Side-chain edits in a nanobody against a RelE/ParE family toxin

The starting design is a 125-residue nanobody with no reliably predicted position on its target, a RelE/ParE family toxin from a type II toxin-antitoxin system of Bacteroidota. All structures and binding changes here are computational predictions, not observations.

Target sequence: MAYKVVITDSAERELKRLPAKMQDRIFEKIENLAEEPKPPGHKKLKNYTLRGIDADDYFRIRVGDYRVIYSIENEQITIFILKIAHRKDVY

Starting nanobody: QVQLVESGGGLVQPGGSLRLSCAASGFIFKFYSMNWVRQPPGKGLEWVSDINQRGSSTTYADSVEGRFTIIRDNDKKMVYLQMTSLKTEDTAVYYCARGYPVSLFPGSLLGLEYEGQGTQVTVSS

Backbone model:
Amino acid sequence: MAYKVVITDSAERELKRLPAKMQDRIFEKIENLAEEPKPPGHKKLKNYTLRGIDADDYFRIRVGDYRVIYSIENEQITIFILKIAHRKDVY
Amino acid sequence: QVQLVESGGGLVQPGGSLRLSCAASGFIFKFYSMNWVRQPPGKGLEWVSDINQRGSSTTYADSVEGRFTIIRDNDKKMVYLQMTSLKTEDTAVYYCARGYPVSLFPGSLLGLEYEGQGTQVTVSS
């Protein structure tokens, strides 16, 4: 069963600042998360939190020099895209 | 902030045609499926049509299939509804609505965002 994908307002603002080609690459990987929420190269983040977000677990995938932080909400069959940042700015 | 501005409504006779427009801003338009919904006088919302992100797949409510065509222009961030063979039962306020970033449930009101004032279509002799 494929997951719904929701991009938060803050993640969308981060995406909007990126070049169109990078936006397209990141969106393609986000689309793949709908079919495979824990793809090869994913990582479950330890002791990670985001301000104003109430998620049990946070996951990360890489797209070039960028990182996509997301949560998987199985009861809602939904993936929330929470943060998109250059690898230098994730932490 | 998401903004959807509908236009192109008016008064037409049965059998006539109209083209509705929706101008979108405040989000990355090409990432979202887009929809038309309508509210007939004194009734709740009805889903009308859906178009996927690339414009390669469209779906329609049974009541409008064959008469309405949904179109999107990702460069201009526009959605259109070309309506032909209009009937009195098509009288409604029409809204465009943003769907999911990944379109998993085409053809339903679930998860649609309605931001605009809509545009009135009146089909009357």
């Amino acid at each position: 069963m494929a997951y719904k994908v929701v991009i938060t307002d803050s993640a969308e603002r981060e995406l909007k600042r990126l070049p169109a080609k990078m936006q397209d690459r990141i969106f393609e990987k986000i689309e793949n998360l709908a079919e495979e929420p824990k793809p090869p190269g994913h990582k479950k983040l330890k002791n990670y939190t985001l301000r104003g977000i109430d998620a049990d677990d946070y996951f990360r995938i890489r797209v070039g020099d960028y990182r996509v932080i997301y949560s998987i909400e199985n009861e809602q069959i939904t993936i929330f895209i929470l943060k998109i940042a250059h690898r230098k700015d994730v932490y | 902030q998401v903004q959807l501005v509908e236009s192109g409504g008016g008064l037409v006779q049965p059998g006539g045609s109209l083209r509705l427009s929706c101008a979108a801003s405040g989000f990355i338009f090409k990432f979202y499926s887009m929809n038309w919904v309508r509210q007939p006088p004194g009734k709740g919302l009805e889903w009308v049509s859906d178009i996927n992100q690339r414009g390669s797949s469209t779906t329609y409510a049974d009541s409008v299939e064959g008469r309405f065509t949904i179109i999107r222009d990702n460069d201009k961030k526009m959605v259109y509804l070309q309506m032909t063979s209009l009937k009195t039962e098509d009288t409604a306020v029409y809204y465009c609505a943003r769907g999911y970033p990944v379109s998993l449930f085409p053809g339903s009101l679930l998860g649609l965002e309605y931001e605009g004032q809509g545009t009135q279509v009146t089909v009357s002799s």

Numbering runs sequentially along each chain rather than following an antibody scheme. Every edit is to the nanobody, and each mutant is built on the current lead, the best design so far.

The first mutant is I28H/P101I/F105E, with one edit in CDR1 and two in CDR3. None of the old residues has an assignable contact. Next to the starting design, it is predicted to bind worse. Its placement is also uncertain, so contacts cannot explain why.

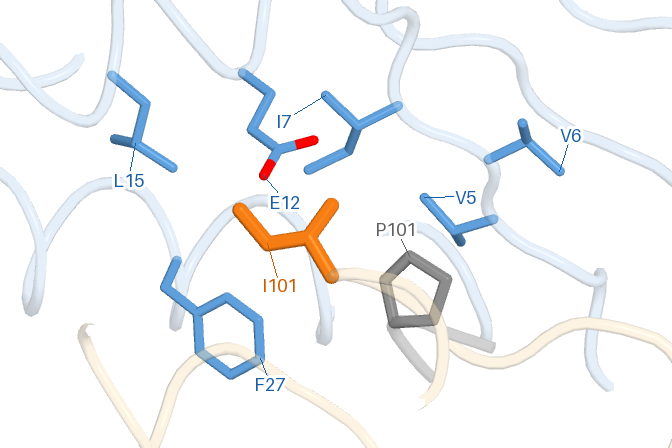
P101I near target V5, I7 and F27, with the old side chain gray, the new one orange and target residues blue. These views use one predicted model apiece and draw its polar contacts as dashes; the text follows the consensus of the predictions, so the two can differ.

Here I28V is examined alone, shortening a CDR1 isoleucine whose partners are unknown. Predicted binding is diminished, and no clear pose emerges. The extra carbon of isoleucine may supply useful hydrophobic surface.

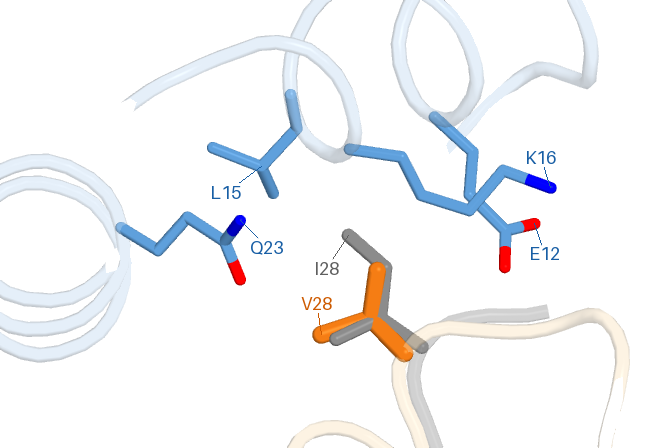
I28V beside target E12, L15, K16 and Q23.

Swapping in I28Y/Y100M/F105Q puts an aromatic ring into CDR1 and takes two out of CDR3, all at positions without defined contacts. This is expected to leave a weaker binder. The pose stays unresolved, and the three effects cannot be separated.

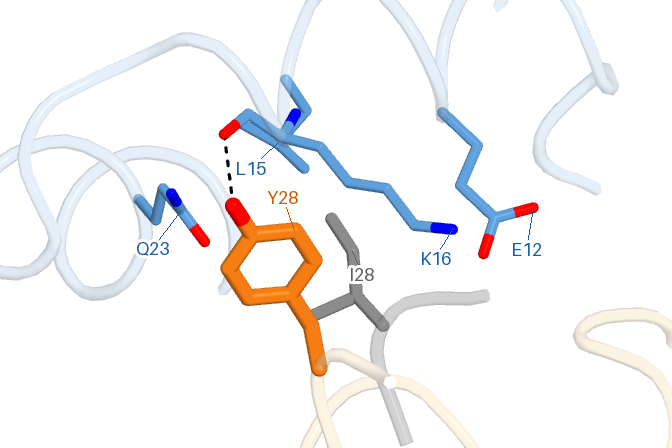
I28Y with target E12, L15, K16 and Q23.

P101N/F105Q replaces two nonpolar CDR3 residues, neither with a known partner, with amides. Compared with the current lead, it binds worse in the model. Lost hydrophobic surface or a looser loop could be responsible, but there is no dependable pose to check.

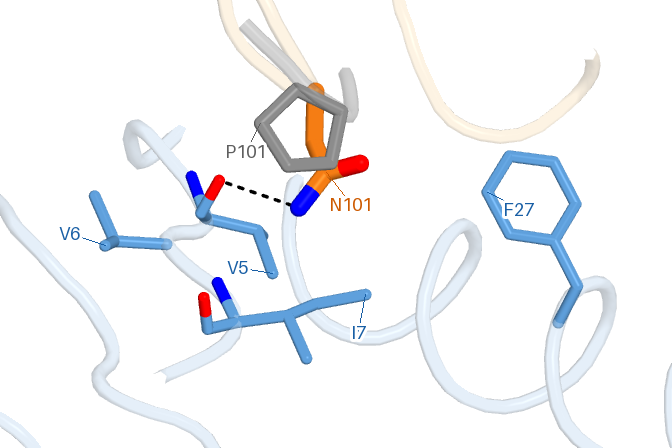
P101N near target V5, V6, I7 and F27.

Next comes F31H, at a CDR1 phenylalanine whose contacts are undetermined. Modelled binding drops, again without a settled placement. Histidine is smaller and more polar, which hints that this position prefers a hydrophobic ring.

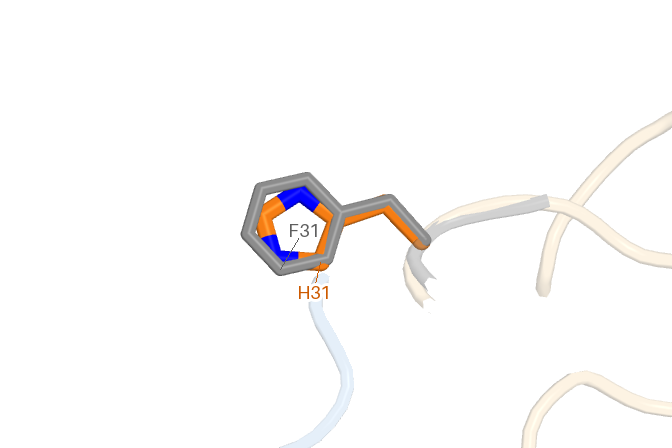
F31H, with the old binder laid onto the new pose and no target residue close enough to draw.

Putting in P101K/L104Y adds a positive charge and a phenol ring to CDR3, where the old residues have no established contacts. The result is a weaker predicted binder, positioned too uncertainly to suggest a cause. The starting design remains the current lead.

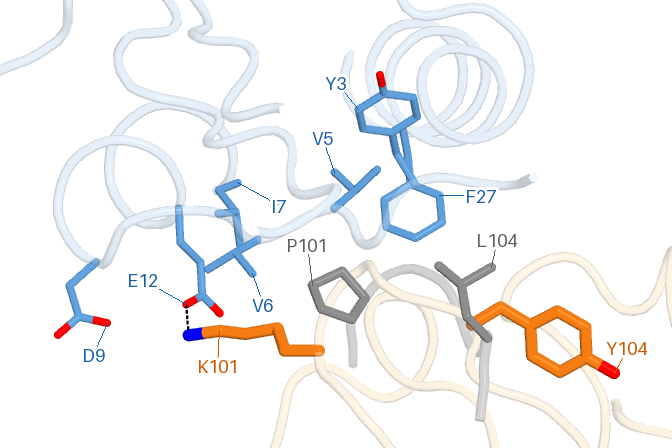
P101K/L104Y with target Y3, V5, I7, D9, E12 and F27.

K30R exchanges one positive CDR1 side chain, with no assignable partner, for another. Next to the current lead, this mutant is predicted to bind far better. It has a well-defined pose, in which R30 hydrogen bonds to target Q23 and forms a salt bridge with target D24. Arginine's broad guanidinium group can probably engage these neighboring helix residues together more readily than lysine's single amine. K30R is carried forward.

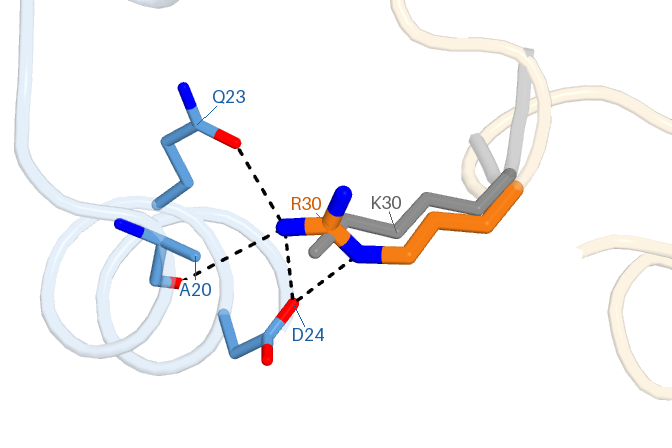
K30R beside target A20, Q23 and D24.

Now consider Y32A/Y100F. In the current lead, Y32 of CDR1 lies against target E12 and hydrogen bonds to it, while Y100 rests on target strand residues K4 and V6. Predicted binding is greatly diminished, and the pose becomes unreliable. Alanine cannot reproduce the tyrosine's contacts, whereas phenylalanine keeps the ring, so Y32A is the likelier cause, though it is not tested alone.

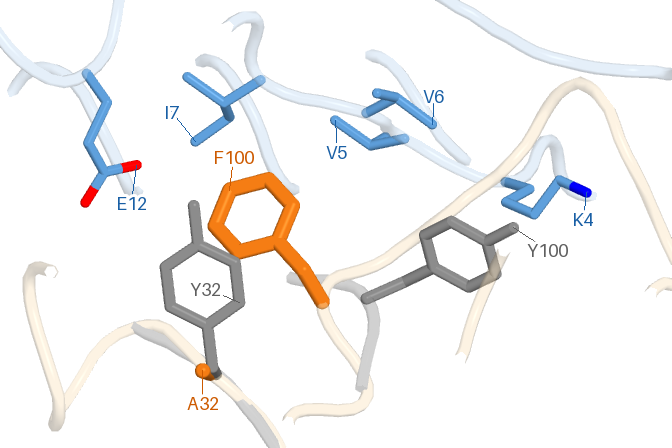
Y32A/Y100F laid onto the earlier design's pose, with target K4, V6 and E12.

V102L/L104P/L110E changes three CDR3 positions. V102 makes a backbone-to-backbone hydrogen bond with target V5 and nestles against target V5, E31 and A34. L104 touches target A2, and L110 has no lasting contact. Swapping these in gives a stronger predicted binder, which becomes the current lead. L102 loses the backbone bond and sits against target V5, F27 and E31, while P104 meets target K4 and E110 forms a salt bridge with that lysine. The charge pair and a stiffer loop may outweigh the lost bond.

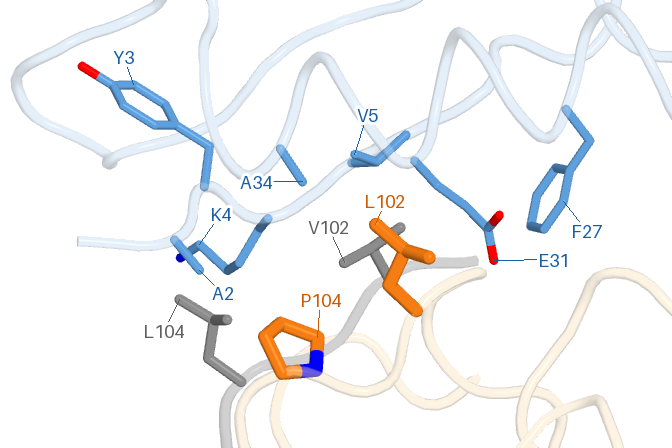
V102L and L104P with target A2, K4, V5, F27, E31 and A34.

Y32S/L102F/E113K alters the tyrosine bonded to target E12, the leucine against target V5, F27 and E31, and a CDR3 glutamate with no regular partner. Relative to the current lead, computed binding is worse. F102 regains the backbone bond and contacts target A2, Y3, V5 and A34, and binder K113 and R98 form salt bridges with target D9 and E12, respectively. S32, however, holds onto nothing. Losing the tyrosine may cost more than those gains repay, or phenylalanine may be too bulky at 102.

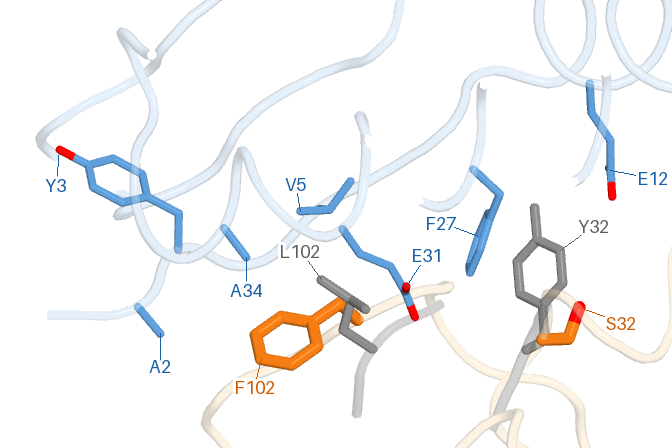
L102F and Y32S with target Y3, V5, E12, F27 and A34.

With F105D/E110W, both old residues touch target K4, F105 through packing and E110 through its salt bridge. Predicted binding is reduced. D105 takes over the salt bridge, W110 finds no stable partner, and the backbone of binder G26 gains a hydrogen bond to target K16. Relocating the acid apparently does not make up for the original pairing of ring and charge.

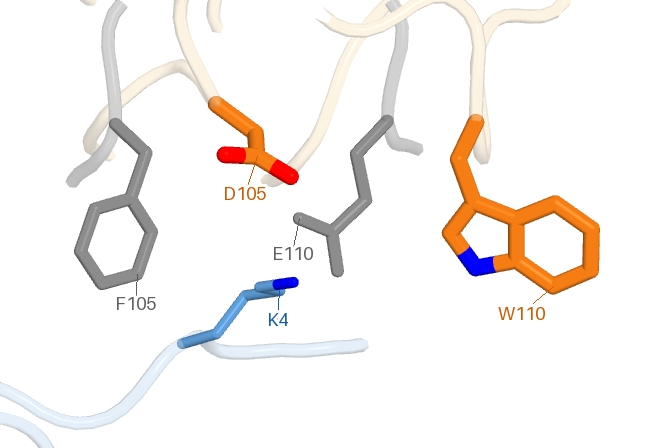
F105D/E110W around target K4.

Q53N/L102V shortens a CDR2 glutamine that hydrogen bonds to target E31 and restores valine where leucine meets target V5, F27 and E31. The swap is expected to make a stronger binder, and both edits are kept. N53 preserves the hydrogen bond, and V102 recovers its backbone bond to target V5 and its contact with target A34. Binder P104 now also reaches target A2 and Y3, although P101 leaves target V5. Valine favors an extended backbone and plausibly seats the loop better along the target strand, but N53 may contribute too.

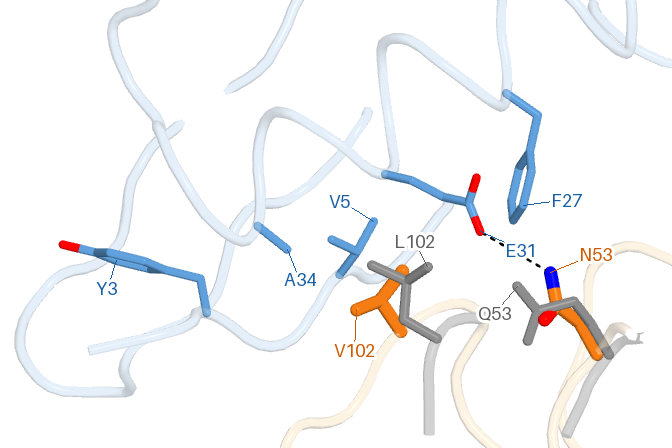
Q53N/L102V with target Y3, V5, F27, E31 and A34.

In F31R/P104L, the outgoing phenylalanine lies against target helix residues L15, Q23 and F27, and the proline covers target A2, Y3 and K4. Next to the current lead, this mutant is predicted to bind far worse, and it can no longer be placed reliably. A charge on that largely nonpolar helical patch is probably costly, and losing proline may add to the damage.

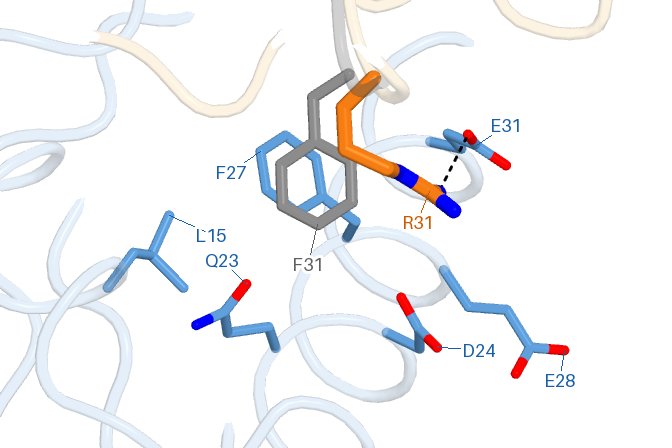
F31R near target L15, Q23, D24 and F27.

R30G/F31L/P104L edits the same two positions and also removes the arginine bonded to target Q23 and D24. Modelled binding falls sharply. G30 only grazes target F27, L31 shifts to target I7 and F27, and L104 has no persistent contact. CDR3 rearranges its packing, and V102 loses its backbone bond. Given the effect of K30R alone, the missing arginine is a likely contributor.

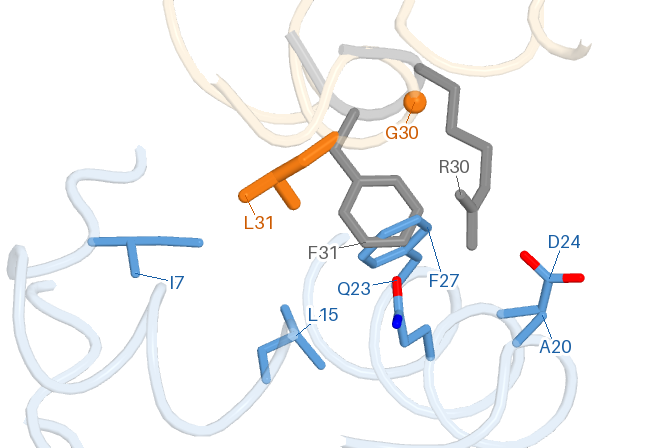
R30G and F31L with target I7, L15, Q23, D24 and F27.

G26A/F27Q/Y100F involves the CDR1 glycine whose backbone bonds to target K16, the binder's own F27, which brushes target E12 and K16, and the tyrosine on target K4 and V6. Swapping these in leaves about as good a predicted binder, and the current lead stays. A26 and Q27 make no steady contacts, and binder I28 and Y32 lose some of theirs, perhaps offset by new packing from binder F31 and P101. F100 keeps the tyrosine's partners, suggesting that the ring matters more than the hydroxyl.

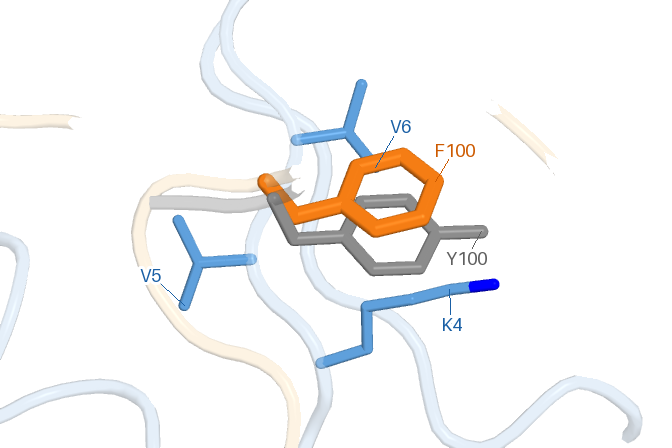
Y100F beside target K4, V5 and V6.

N53H/P101A/S103G replaces the asparagine bonded to target E31, the proline against target I7 and F27, and a serine that skims target K4. Against the current lead, it binds worse in the model. H53 keeps the hydrogen bond and touches target F27, A101 contacts target V5 and I7 and gains a backbone bond to V5, and G103 makes only glancing contact. Binder P104 loses target Y3. These contacts hardly explain the decline, though a more flexible CDR3 might.

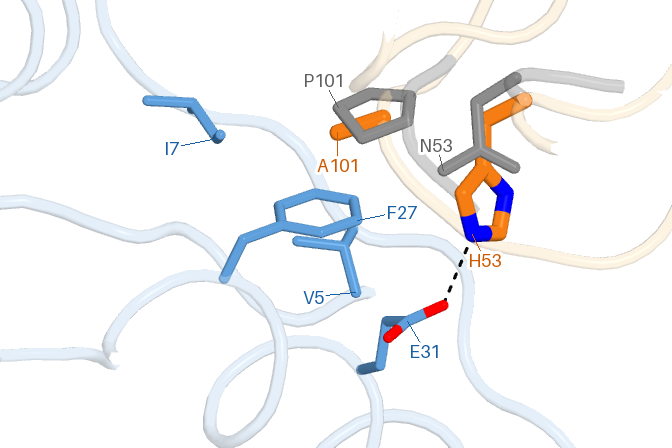
P101A and N53H with target V5, I7, F27 and E31.

Here Y100P/V102G is examined, removing the ring on target K4 and V6 and the valine against target V5, E31 and A34. Predicted binding is diminished. P100 has no consistent partner, and G102 loses the backbone bond and just brushes target F27 and E31. Binder N53 loses its hydrogen bond and P104 some of its packing, so the old pair probably helps position its neighbors.

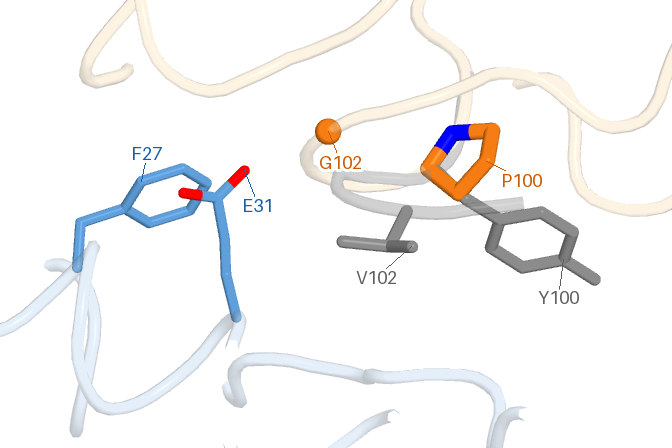
Y100P/V102G near target F27 and E31, with the old binder laid onto the new pose.

Swapping in E113D shortens an acid near the end of CDR3 that has no sustained target contact. It is expected to leave a roughly equal binder and is not kept. D113 is just as unengaged, which fits a conservative edit outside the interface.

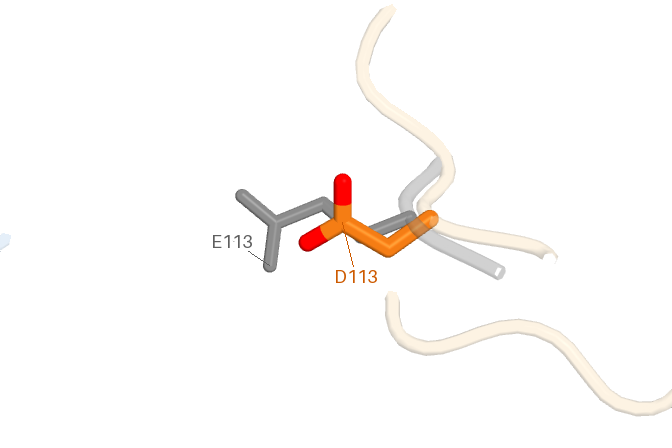
E113D, with no target residue close enough to draw.

F31Y adds a hydroxyl to the ring lying against target L15, Q23 and F27. Next to the current lead, this mutant is predicted to bind worse. Y31 keeps that packing and adds hydrogen bonds to the backbone of target Q23 and D24 and to the D24 side chain, so contacts alone do not explain the result. Stripping water from the hydroxyl may cost more than those bonds return.

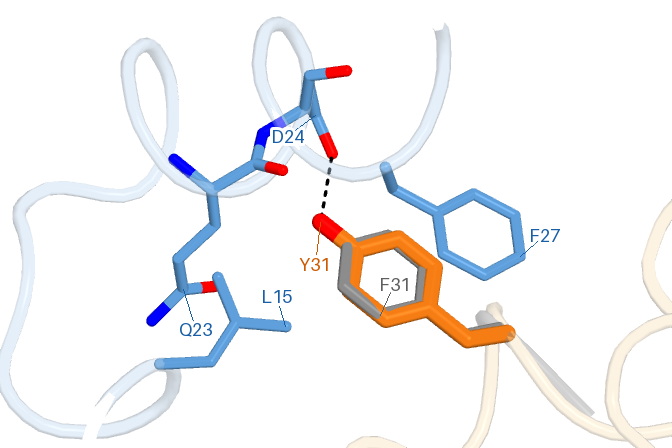
F31Y with target L15, Q23, D24 and F27.

The best design overall is K30R/Q53N/L104P/L110E, with position 102 back at its original valine. It has a confidently modelled interface and is predicted to bind far better than the start.

Final sequence: QVQLVESGGGLVQPGGSLRLSCAASGFIFRFYSMNWVRQPPGKGLEWVSDINNRGSSTTYADSVEGRFTIIRDNDKKMVYLQMTSLKTEDTAVYYCARGYPVSPFPGSLEGLEYEGQGTQVTVSS

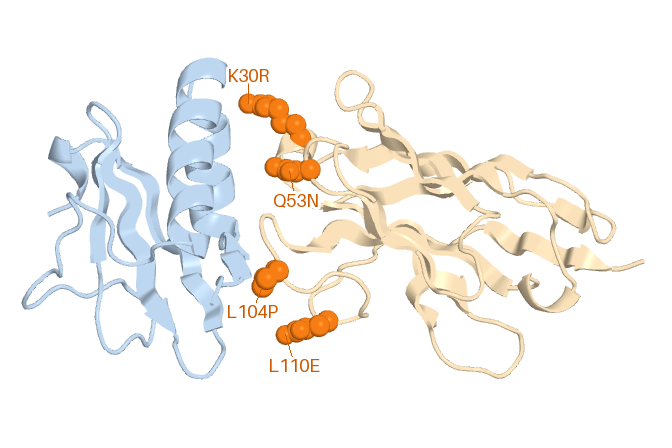
The whole final complex, with the target pale blue, the binder pale orange and side chains that differ from the start as orange spheres.

Against the target's helices, the predictions favor arginine at binder position 30, reaching target Q23 and D24. This is the only gain traced to a single edit. Beside it they favor phenylalanine at 31, on target L15, Q23 and F27, over histidine or tyrosine. Isoleucine at 28, against target E12, L15 and K16, is preferred to valine. Binder Y32 hydrogen bonds to target E12, while binder N53 and R54 offer target E31 a hydrogen bond and a positive charge.

Along the target's N-terminal strand, the predictions favor an aromatic ring at binder position 100, prolines at 101 and 104, a valine at 102 whose backbone pairs with target V5, and an acid at 110 facing target K4. These preferences come from combined edits and are less certain. Binder positions 26 and 27 appear tolerant, and 113 accepts either acid. The predictions argue against adding polarity at 31, cutting the side chains at 30, 32 or 102 down to very small ones, and assuming that extra hydrogen bonds or salt bridges will by themselves improve a design.